Editing an antibody against TatB

Our target is the preprotein translocase subunit TatB from Bacillota, possibly just one domain of it: MVDARGCSCPEPVIMIKKALSSKESRYEMMVDSKNALENVTRFVKGEGYDVVVTEENGEYKLVITK

We start from this antibody Fv, numbered sequentially along each chain: VH: QVELVQSGAEVKKPGESLKISCKGSGYSFTDYFIGWVRQAPGKGLEWMGIIYLRLSFIRYSPSFQGQVTISADKSISTAYLQWSSLKASDTAMYYCARGLPGKSSSSLAYWGQGTLVTVSS VL: DIALTQPASVSGSPGQSITISCTGTSSDVGGLNYVSWYQQHPGKAPKLMIYEVSKRPSGVSNRFSGSKSGNTASLTISGLQAEDEADYYCSSLSLRRLITVFGGGTKLTVL

This is the structural model for those sequences.
Amino acid sequence: MVDARGCSCPEPVIMIKKALSSKESRYEMMVDSKNALENVTRFVKGEGYDVVVTEENGEYKLVITK
Amino acid sequence: QVELVQSGAEVKKPGESLKISCKGSGYSFTDYFIGWVRQAPGKGLEWMGIIYLRLSFIRYSPSFQGQVTISADKSISTAYLQWSSLKASDTAMYYCARGLPGKSSSSLAYWGQGTLVTVSS
Amino acid sequence: DIALTQPASVSGSPGQSITISCTGTSSDVGGLNYVSWYQQHPGKAPKLMIYEVSKRPSGVSNRFSGSKSGNTASLTISGLQAEDEADYYCSSLSLRRLITVFGGGTKLTVL
């Protein structure tokens, strides 16, 4: 679980980029803004991952799989 | 009070090395990034690069990659900009800057006073 | 790559409103959501006037406002005053490259 709530651009992207270096098949991440959600989603899709998003109370959970 | 204090002006010759400093005070130094900005005489602002101290992550503008080294010593709340071999074209004012709390790295709210570097024969 | 284009100069008379544009390429979607504007008087460090397109830091006059439409961000100064004469820079992020860029700057002259 990568928790990037309270982080602002570009820190959430830096955090997930570092996590993806482990070369696992599944990651979970939390962000708390639409901008962070959009930025992370674009980044990980560009890296060849799929993303499923769940939203609750202005927070977003990303499940990132390959 | 958030304050960034830079090292004093430098007069150097081509080929010499140089390391200039930016000391942060009045805040938790490792919780914030430090960015470096160049301004050649009579020219505009140029973003050089950034160090995210909490993330231990450094990023350079493509124009400056391999030309300078950004580093920090967290124990003394100080960031550095360093050249191994100065060129006359490195003559410029160099600023360090920090962002607003929790805001993007393009939001440089606190600026050092600048370090003038003059490189001439 | 994102590049930011600003007019080289703009001018206005005291009391008028002026607008400075900052146009980016569309190669790095979302970067313009993080546009900042800086004011720089001669011999001084830049001062942050606007961040995140339209937000003002504490202590910045509400005469300064920011907006964005498409690939163009704008800084508007209303009620122009002599002390507004300065250089103005926009700044934005490249989220793909994790870098920041500055526009070339605009010299504002108050006539």
């Amino acid at each position: 679980m990568v928790d990037a709530r309270g982080c602002s651009c570009p820190e959430p992207v830096i955090m997930i980029k570092k996590a993806l270096s482990s070369k696992e098949s599944r990651y979970e991440m939390m962000v708390d803004s639409k901008n962070a959600l959009e930025n992370v989603t674009r980044f990980v899709k560009g890296e060849g991952y799929d993303v499923v998003v769940t939203e609750e109370n202005g927070e977003y959970k990303l499940v990132i799989t390959k | 009070q958030v304050e960034l204090v830079q090292s004093g002006a430098e007069v150097k010759k081509p080929g010499e090395s140089l390391k200039i400093s930016c000391k942060g005070s009045g805040y938790s130094f490792t919780d914030y990034f430090i960015g470096w900005v160049r301004q050649a005489p009579g020219k505009g602002l140029e973003w050089m690069g950034i160090i995210y101290l909490r993330l231990s992550f450094i990023r350079y503008s493509p124009s400056f990659q391999g030309q300078v080294t950004i580093s920090a010593d967290k124990s003394i709340s100080t960031a550095y900009l360093q050249w191994s071999s100065l060129k006359a074209s490195d003559t410029a004012m160099y600023y360090c800057a920090r962002g607003l709390p929790g805001k993007s790295s393009s939001s440089l709210a606190y600026w050092g006073q600048g370090t003038l570097v003059t490189v001439s024969s | 790559d994102i590049a930011l284009t600003q007019p080289a100069s703009v001018s206005g008379s005291p009391g008028q409103s002026i607008t400075i544009s900052c146009t980016g390429t569309s190669s790095d979607v979302g970067g313009l959501n993080y546009v900042s504007w800086y004011q720089q008087h001669p011999g001084k460090a830049p001062k942050l006037m606007i961040y995140e397109v339209s937000k003002r830091p504490s202590g910045v006059s509400n005469r300064f406002s920011g907006s964005k439409s498409g690939n163009t961000a704008s800084l508007t100064i209303s009620g122009l005053q002599a002390e507004d004469e300065a250089d103005y820079y926009c700044s934005s992020l490249s989220l793909r490259r994790l870098i920041t860029v500055f526009g070339g700057g605009t010299k504002l002259t108050v006539l």

Every structure and effect we discuss comes from a model's prediction of the interface, and none is measured.

Our first variant, heavy L55W, seems to hurt predicted binding. The leucine, in CDR-H2, rests against target E11 and I14, and its backbone hydrogen-bonds to target K18. With tryptophan, the model cannot place the antibody reliably. Perhaps the ring is too bulky here. The starting design remains the running best.

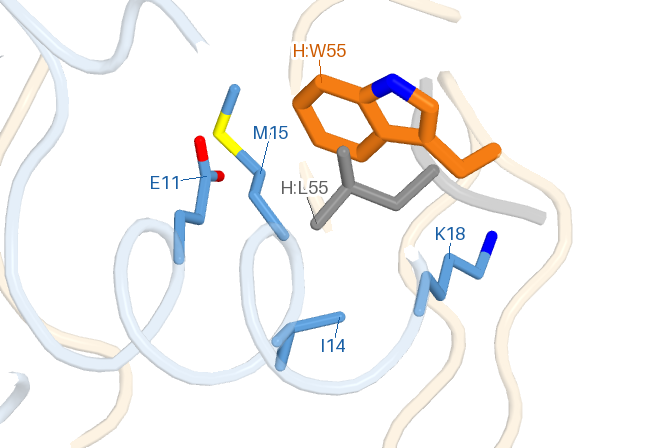
Heavy L55W is laid onto the earlier pose, with the old side chain gray, the new one orange, and target E11, I14, M15 and K18 blue. Dashes in these pictures mark polar contacts in a single prediction; a bond that most other predictions lack is treated as absent in the text.

Next we pair heavy K103F with light V29I, which, per the model, probably lowers affinity. The lysine only grazes target S8 and C9, and the valine has no lasting contact. The variant has no dependable pose, so the contacts cannot tell us why it falls behind.

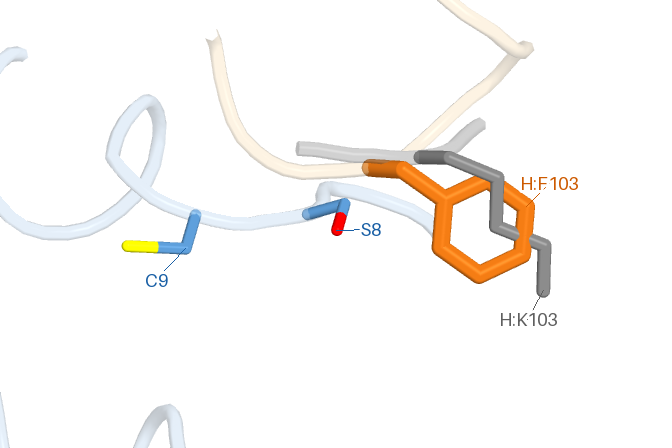
Heavy K103F is overlaid on the earlier pose beside target S8 and C9.

After heavy S104D and S105F, both in CDR-H3, predicted affinity stands above that of the running best. Heavy position 104 loosens its contact with target C9, while heavy 105 trades a backbone hydrogen bond with C9 for nonpolar contact with target P10 and I14. The pose also shifts: heavy Y52 hydrogen-bonds to target E11, light L98 reaches target K17, and light L93 eases off C9. We cannot credit either edit alone, and we carry both forward.

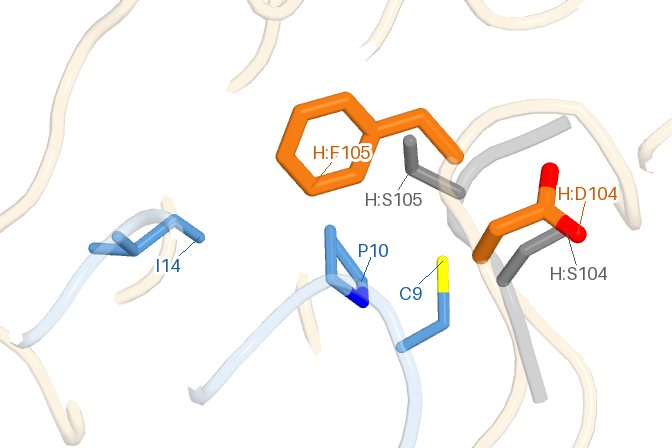
Heavy S104D and S105F appear with target C9, P10 and I14, the old binder laid onto the new pose.

Over in CDR-L3, light L95I with R96L is a predicted gain for binding. Light position 95 keeps target N39 but lets go of P10. At light 96, an arginine that skimmed target F43 becomes a leucine lying against target R42. Removing a positive charge near that target arginine may help, though the edits are not separated. Both stay.

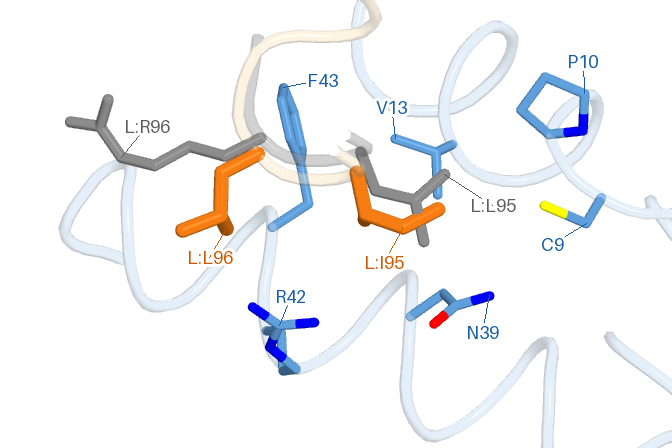
Light L95I and R96L are shown with target P10, N39, R42 and F43.

The bottom line on light L93I with L96R is poorer predicted binding. The new isoleucine sits more firmly on target P10, and light I95 picks up target V13, but the restored arginine gives up the contact with target R42. That fits our suspicion about like charges without proving it. We keep neither edit.

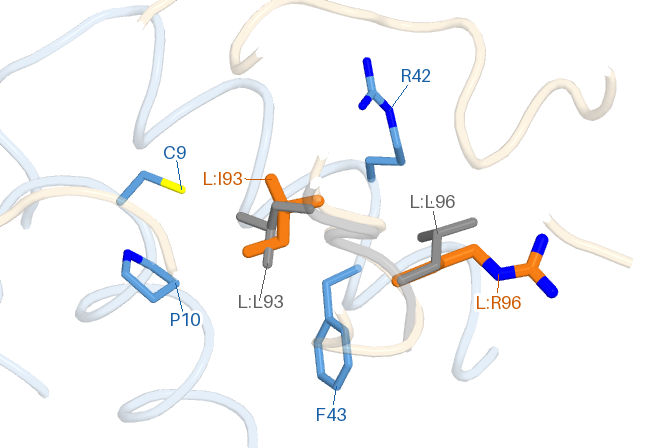
Light L93I and L96R are seen near target C9, P10, R42 and F43.

Now take heavy D104I with light Y34Q, which seems to hurt binding in the model. The isoleucine lies against target P10 and E11, closer contact than the aspartate made, while heavy F105 loses target I14. The glutamine, in CDR-L1, keeps target C9 but lacks the tyrosine's packing and hydrogen bond with target N39. Those losses may outweigh the gain.

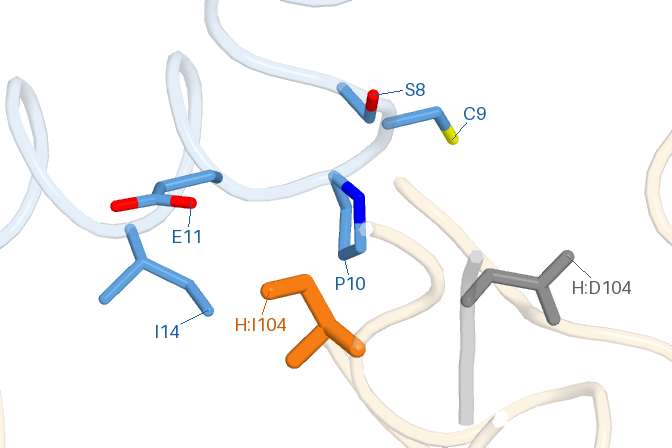
Heavy D104I is drawn with target C9, P10, E11 and I14.

Per the model, reverting with heavy F105S and light I95L probably lowers affinity. The serine recovers its backbone bond with target C9 and leaves P10 and I14 to heavy Y52, which loses its hydrogen bond to target E11. Light position 95 touches target N39 either way. We cannot say which reversion costs us, and the running best holds.

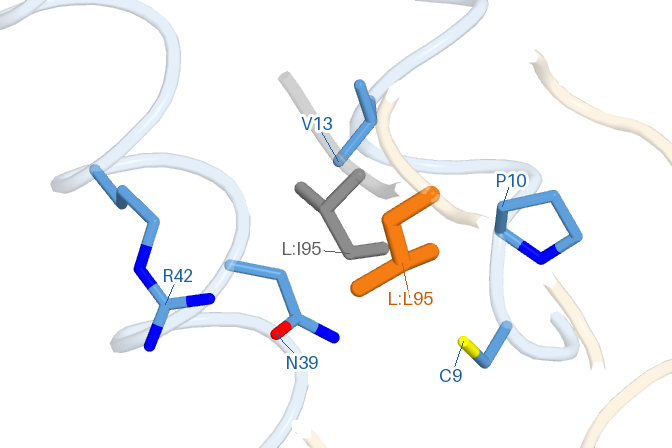
Light I95L is shown among target P10, V13, N39 and R42.

Computed affinity after heavy G99N alone stands above that of the running best. Neither residue at this CDR-H3 position holds on to the target. Yet heavy F33 now meets target P10 and I14, the backbone of heavy G102 hydrogen-bonds to target S8, and heavy F105 leaves I14. Replacing a flexible glycine plausibly reshapes the loop, so a residue can matter without touching. We keep the asparagine.

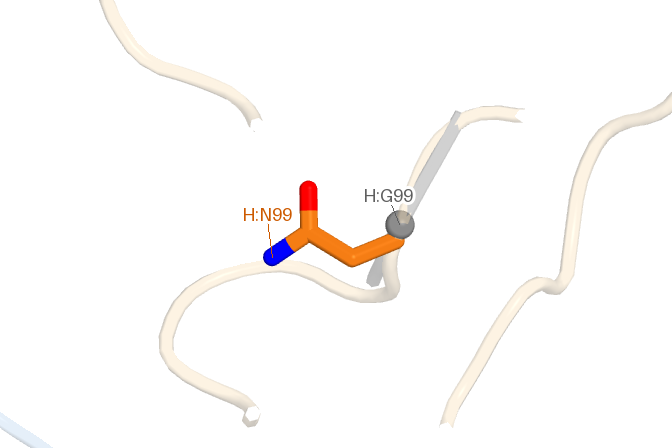
Heavy G99N is shown with no target residue near enough to draw.

Heavy G102T with light L93F is a predicted loss for binding. The phenylalanine makes fuller contact with target P10 than the leucine did, but the threonine loses the backbone bond to target S8. Heavy D104 also slips off target C9, and light L98 off target I14. Either larger side chain could be displacing its neighbors.

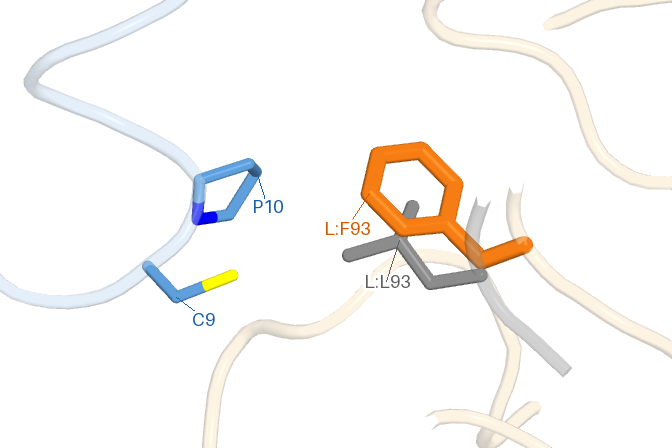
Light L93F appears beside target C9 and P10.

For heavy Y52D with light I95L, the bottom line is much poorer predicted binding. The CDR-H2 tyrosine hydrogen-bonds to target E11, whereas aspartate puts a negative charge beside that glutamate. Heavy F33 and L55 also lose target I14. Light position 95 still touches target N39, so repulsion is the likelier explanation, although the leucine may contribute.

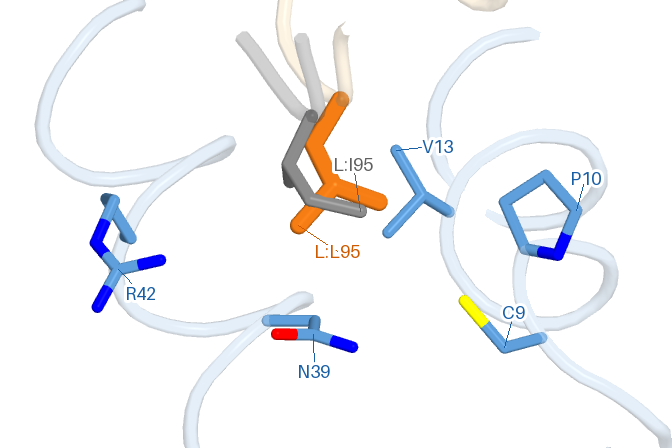
Light I95L is viewed with target C9, V13 and N39.

Heavy Y32H together with heavy F105S seems to help predicted binding. Heavy position 32, in CDR-H1, has no stable contact before or after. The serine gives up target P10 and regains the backbone bond with C9. Heavy F33 moves from target P10 and I14 to S8 and E11, while heavy Y52 takes up P10 and drops its hydrogen bond to E11. Remember that this serine fell behind in different company, so its value may depend on context. Both edits go forward.

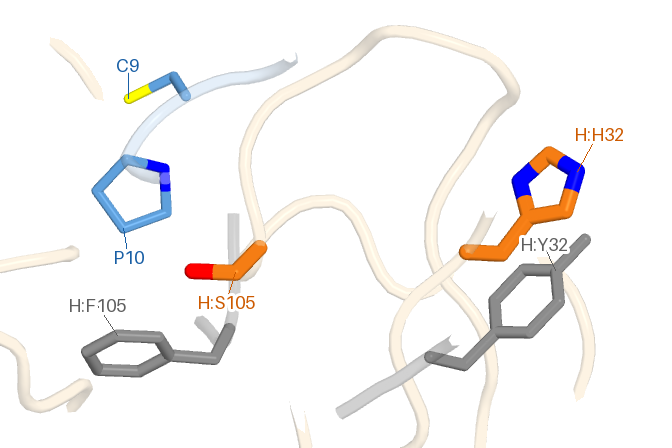
Heavy Y32H and F105S are shown with target C9 and P10.

Per the model, heavy G102P probably lowers affinity. The backbone bond to target S8 disappears, and heavy D104 and S105 lose their hold on target C9. A new salt bridge from heavy K103 to target D32 does not compensate. Since threonine also lost the S8 bond, the loop may need a backbone shape that glycine adopts easily.

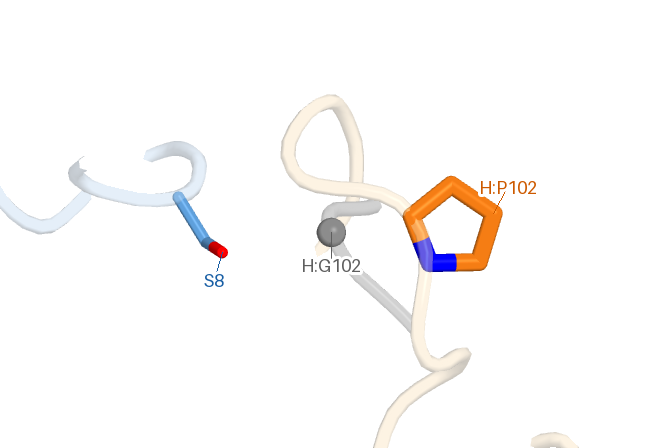
Heavy G102P is drawn next to target S8.

After heavy Y52R and light G30N, expected affinity stands far below that of the running best. The arginine hydrogen-bonds to target S8 and forms a salt bridge with E11, and the asparagine hydrogen-bonds to target R42, which glycine hardly reached. But the tyrosine's packing against target P10 and I14 is gone, heavy F57 leaves target K18, and light L98 leaves target K17. Added polar bonds apparently cannot replace that fit.

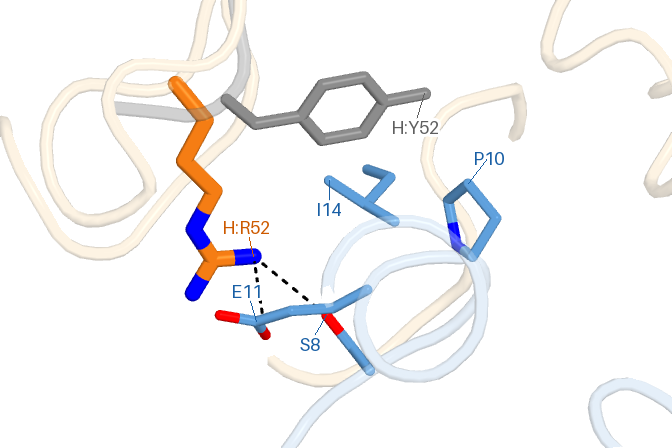
Heavy Y52R is shown with target S8, P10, E11 and I14.

Heavy L55G with heavy K103M is a large predicted loss for binding. The leucine covers target E11, I14 and M15, while the lysine only brushes target S8 and C9. No reliable pose emerges afterward, so we can only suspect that stripping away the leucine's nonpolar surface matters more.

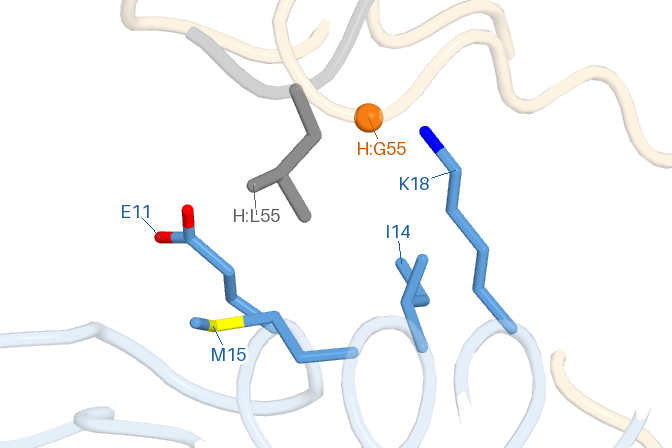
Heavy L55G appears with target E11, I14, M15 and K18.

The bottom line on heavy F33V with heavy K103R is poorer modelled binding. The arginine does more than the lysine, bonding backbone to backbone with target C9 and forming a salt bridge with target D32. The valine, however, loses the ring's contact with target S8 and E11, and heavy D104 comes off C9. Again, lost packing may outweigh a new charge pair.

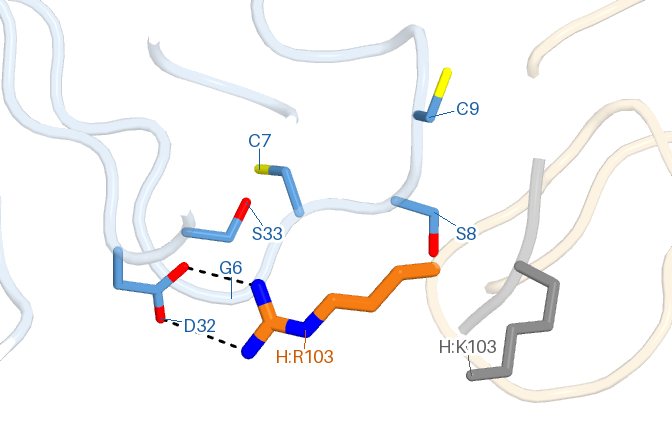
Heavy K103R is seen with target S8, C9 and D32.

Light I95A with light L98Y seems to hurt predicted binding badly. The isoleucine lies against target V13 and N39, and the leucine nestles among target P10, V13, I14 and K17. With one shrunk and the other enlarged, the model settles on no trustworthy pose. A gap, crowding or both could be responsible.

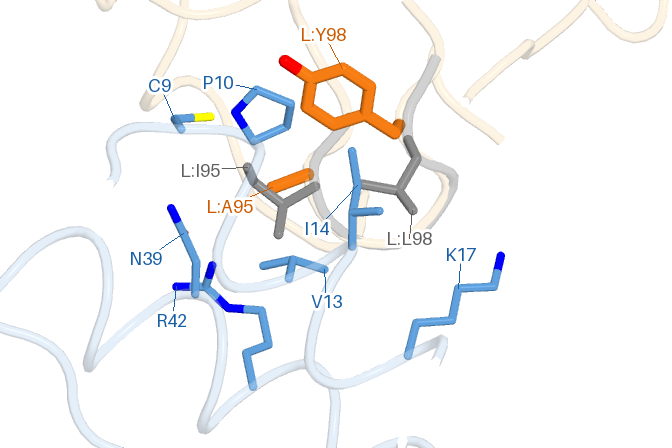
Light I95A and L98Y are drawn with target P10, V13, I14, K17 and N39.

Per the model, heavy L55Y with heavy G102Y probably lowers affinity sharply. Heavy Y55 still covers target E11, I14 and M15 but loses the backbone bond to K18. Heavy Y102 loses the bond to target S8, and heavy F33 leaves S8 and E11. Both rings may disturb backbone placement, though we cannot divide the blame.

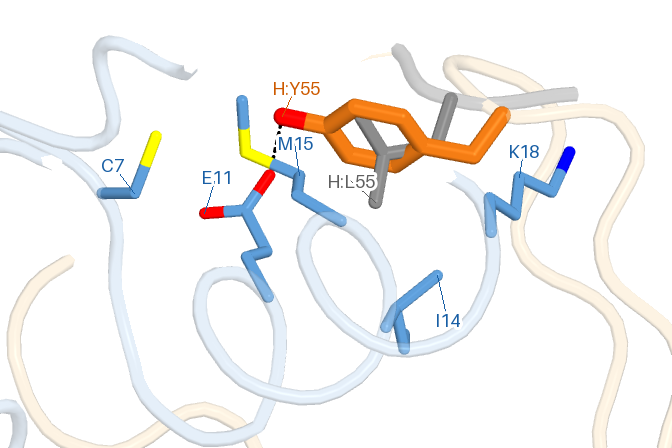
Heavy L55Y is shown beside target E11, I14, M15 and K18.

So our overall best carries heavy Y32H, G99N and S104D with light L95I and R96L, and heavy position 105 is back to serine. Its interface is confidently modelled, and its predicted binding is far better than at the start: VH: QVELVQSGAEVKKPGESLKISCKGSGYSFTDHFIGWVRQAPGKGLEWMGIIYLRLSFIRYSPSFQGQVTISADKSISTAYLQWSSLKASDTAMYYCARNLPGKDSSSLAYWGQGTLVTVSS VL: DIALTQPASVSGSPGQSITISCTGTSSDVGGLNYVSWYQQHPGKAPKLMIYEVSKRPSGVSNRFSGSKSGNTASLTISGLQAEDEADYYCSSLSILRLITVFGGGTKLTVL

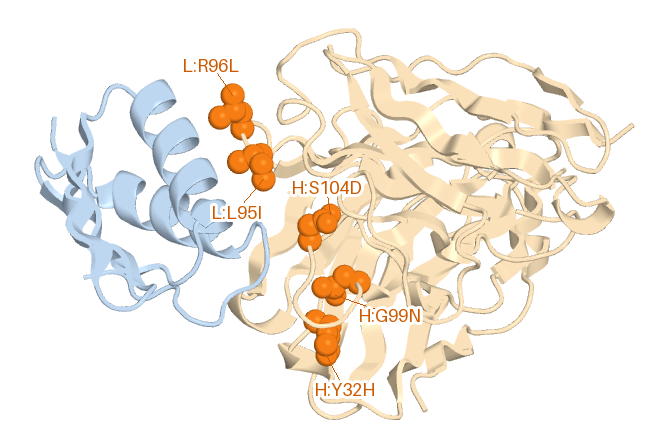
The whole final complex shows the target in pale blue, the binder in pale orange, and side chains that differ from the start as orange spheres.

What does this target want? The predictions favor close packing around target P10, V13 and I14, supplied by aromatic heavy Y52 and F57 and by medium-sized aliphatic heavy L55 and light L93, I95 and L98. Target E11 takes the ring of heavy F33 and a salt bridge from heavy R54, although heavy R54 and F57 are never varied. Light Y34 offers target N39 a hydrogen bond, and an uncharged light L96 lies against target R42 and F43. At target S8 and C9, the favored design uses backbone bonds from small heavy G102 and S105, with heavy D104 alongside and heavy N99 apparently helping indirectly.

The predictions argue against charge at heavy 52, arginine at light 96, replacing the glycine at heavy 102, and large size changes at heavy 33 and 55 or light 95 and 98. Much of that evidence comes from paired edits, but it repeatedly disfavors buying a new salt bridge at the cost of existing packing or backbone bonds.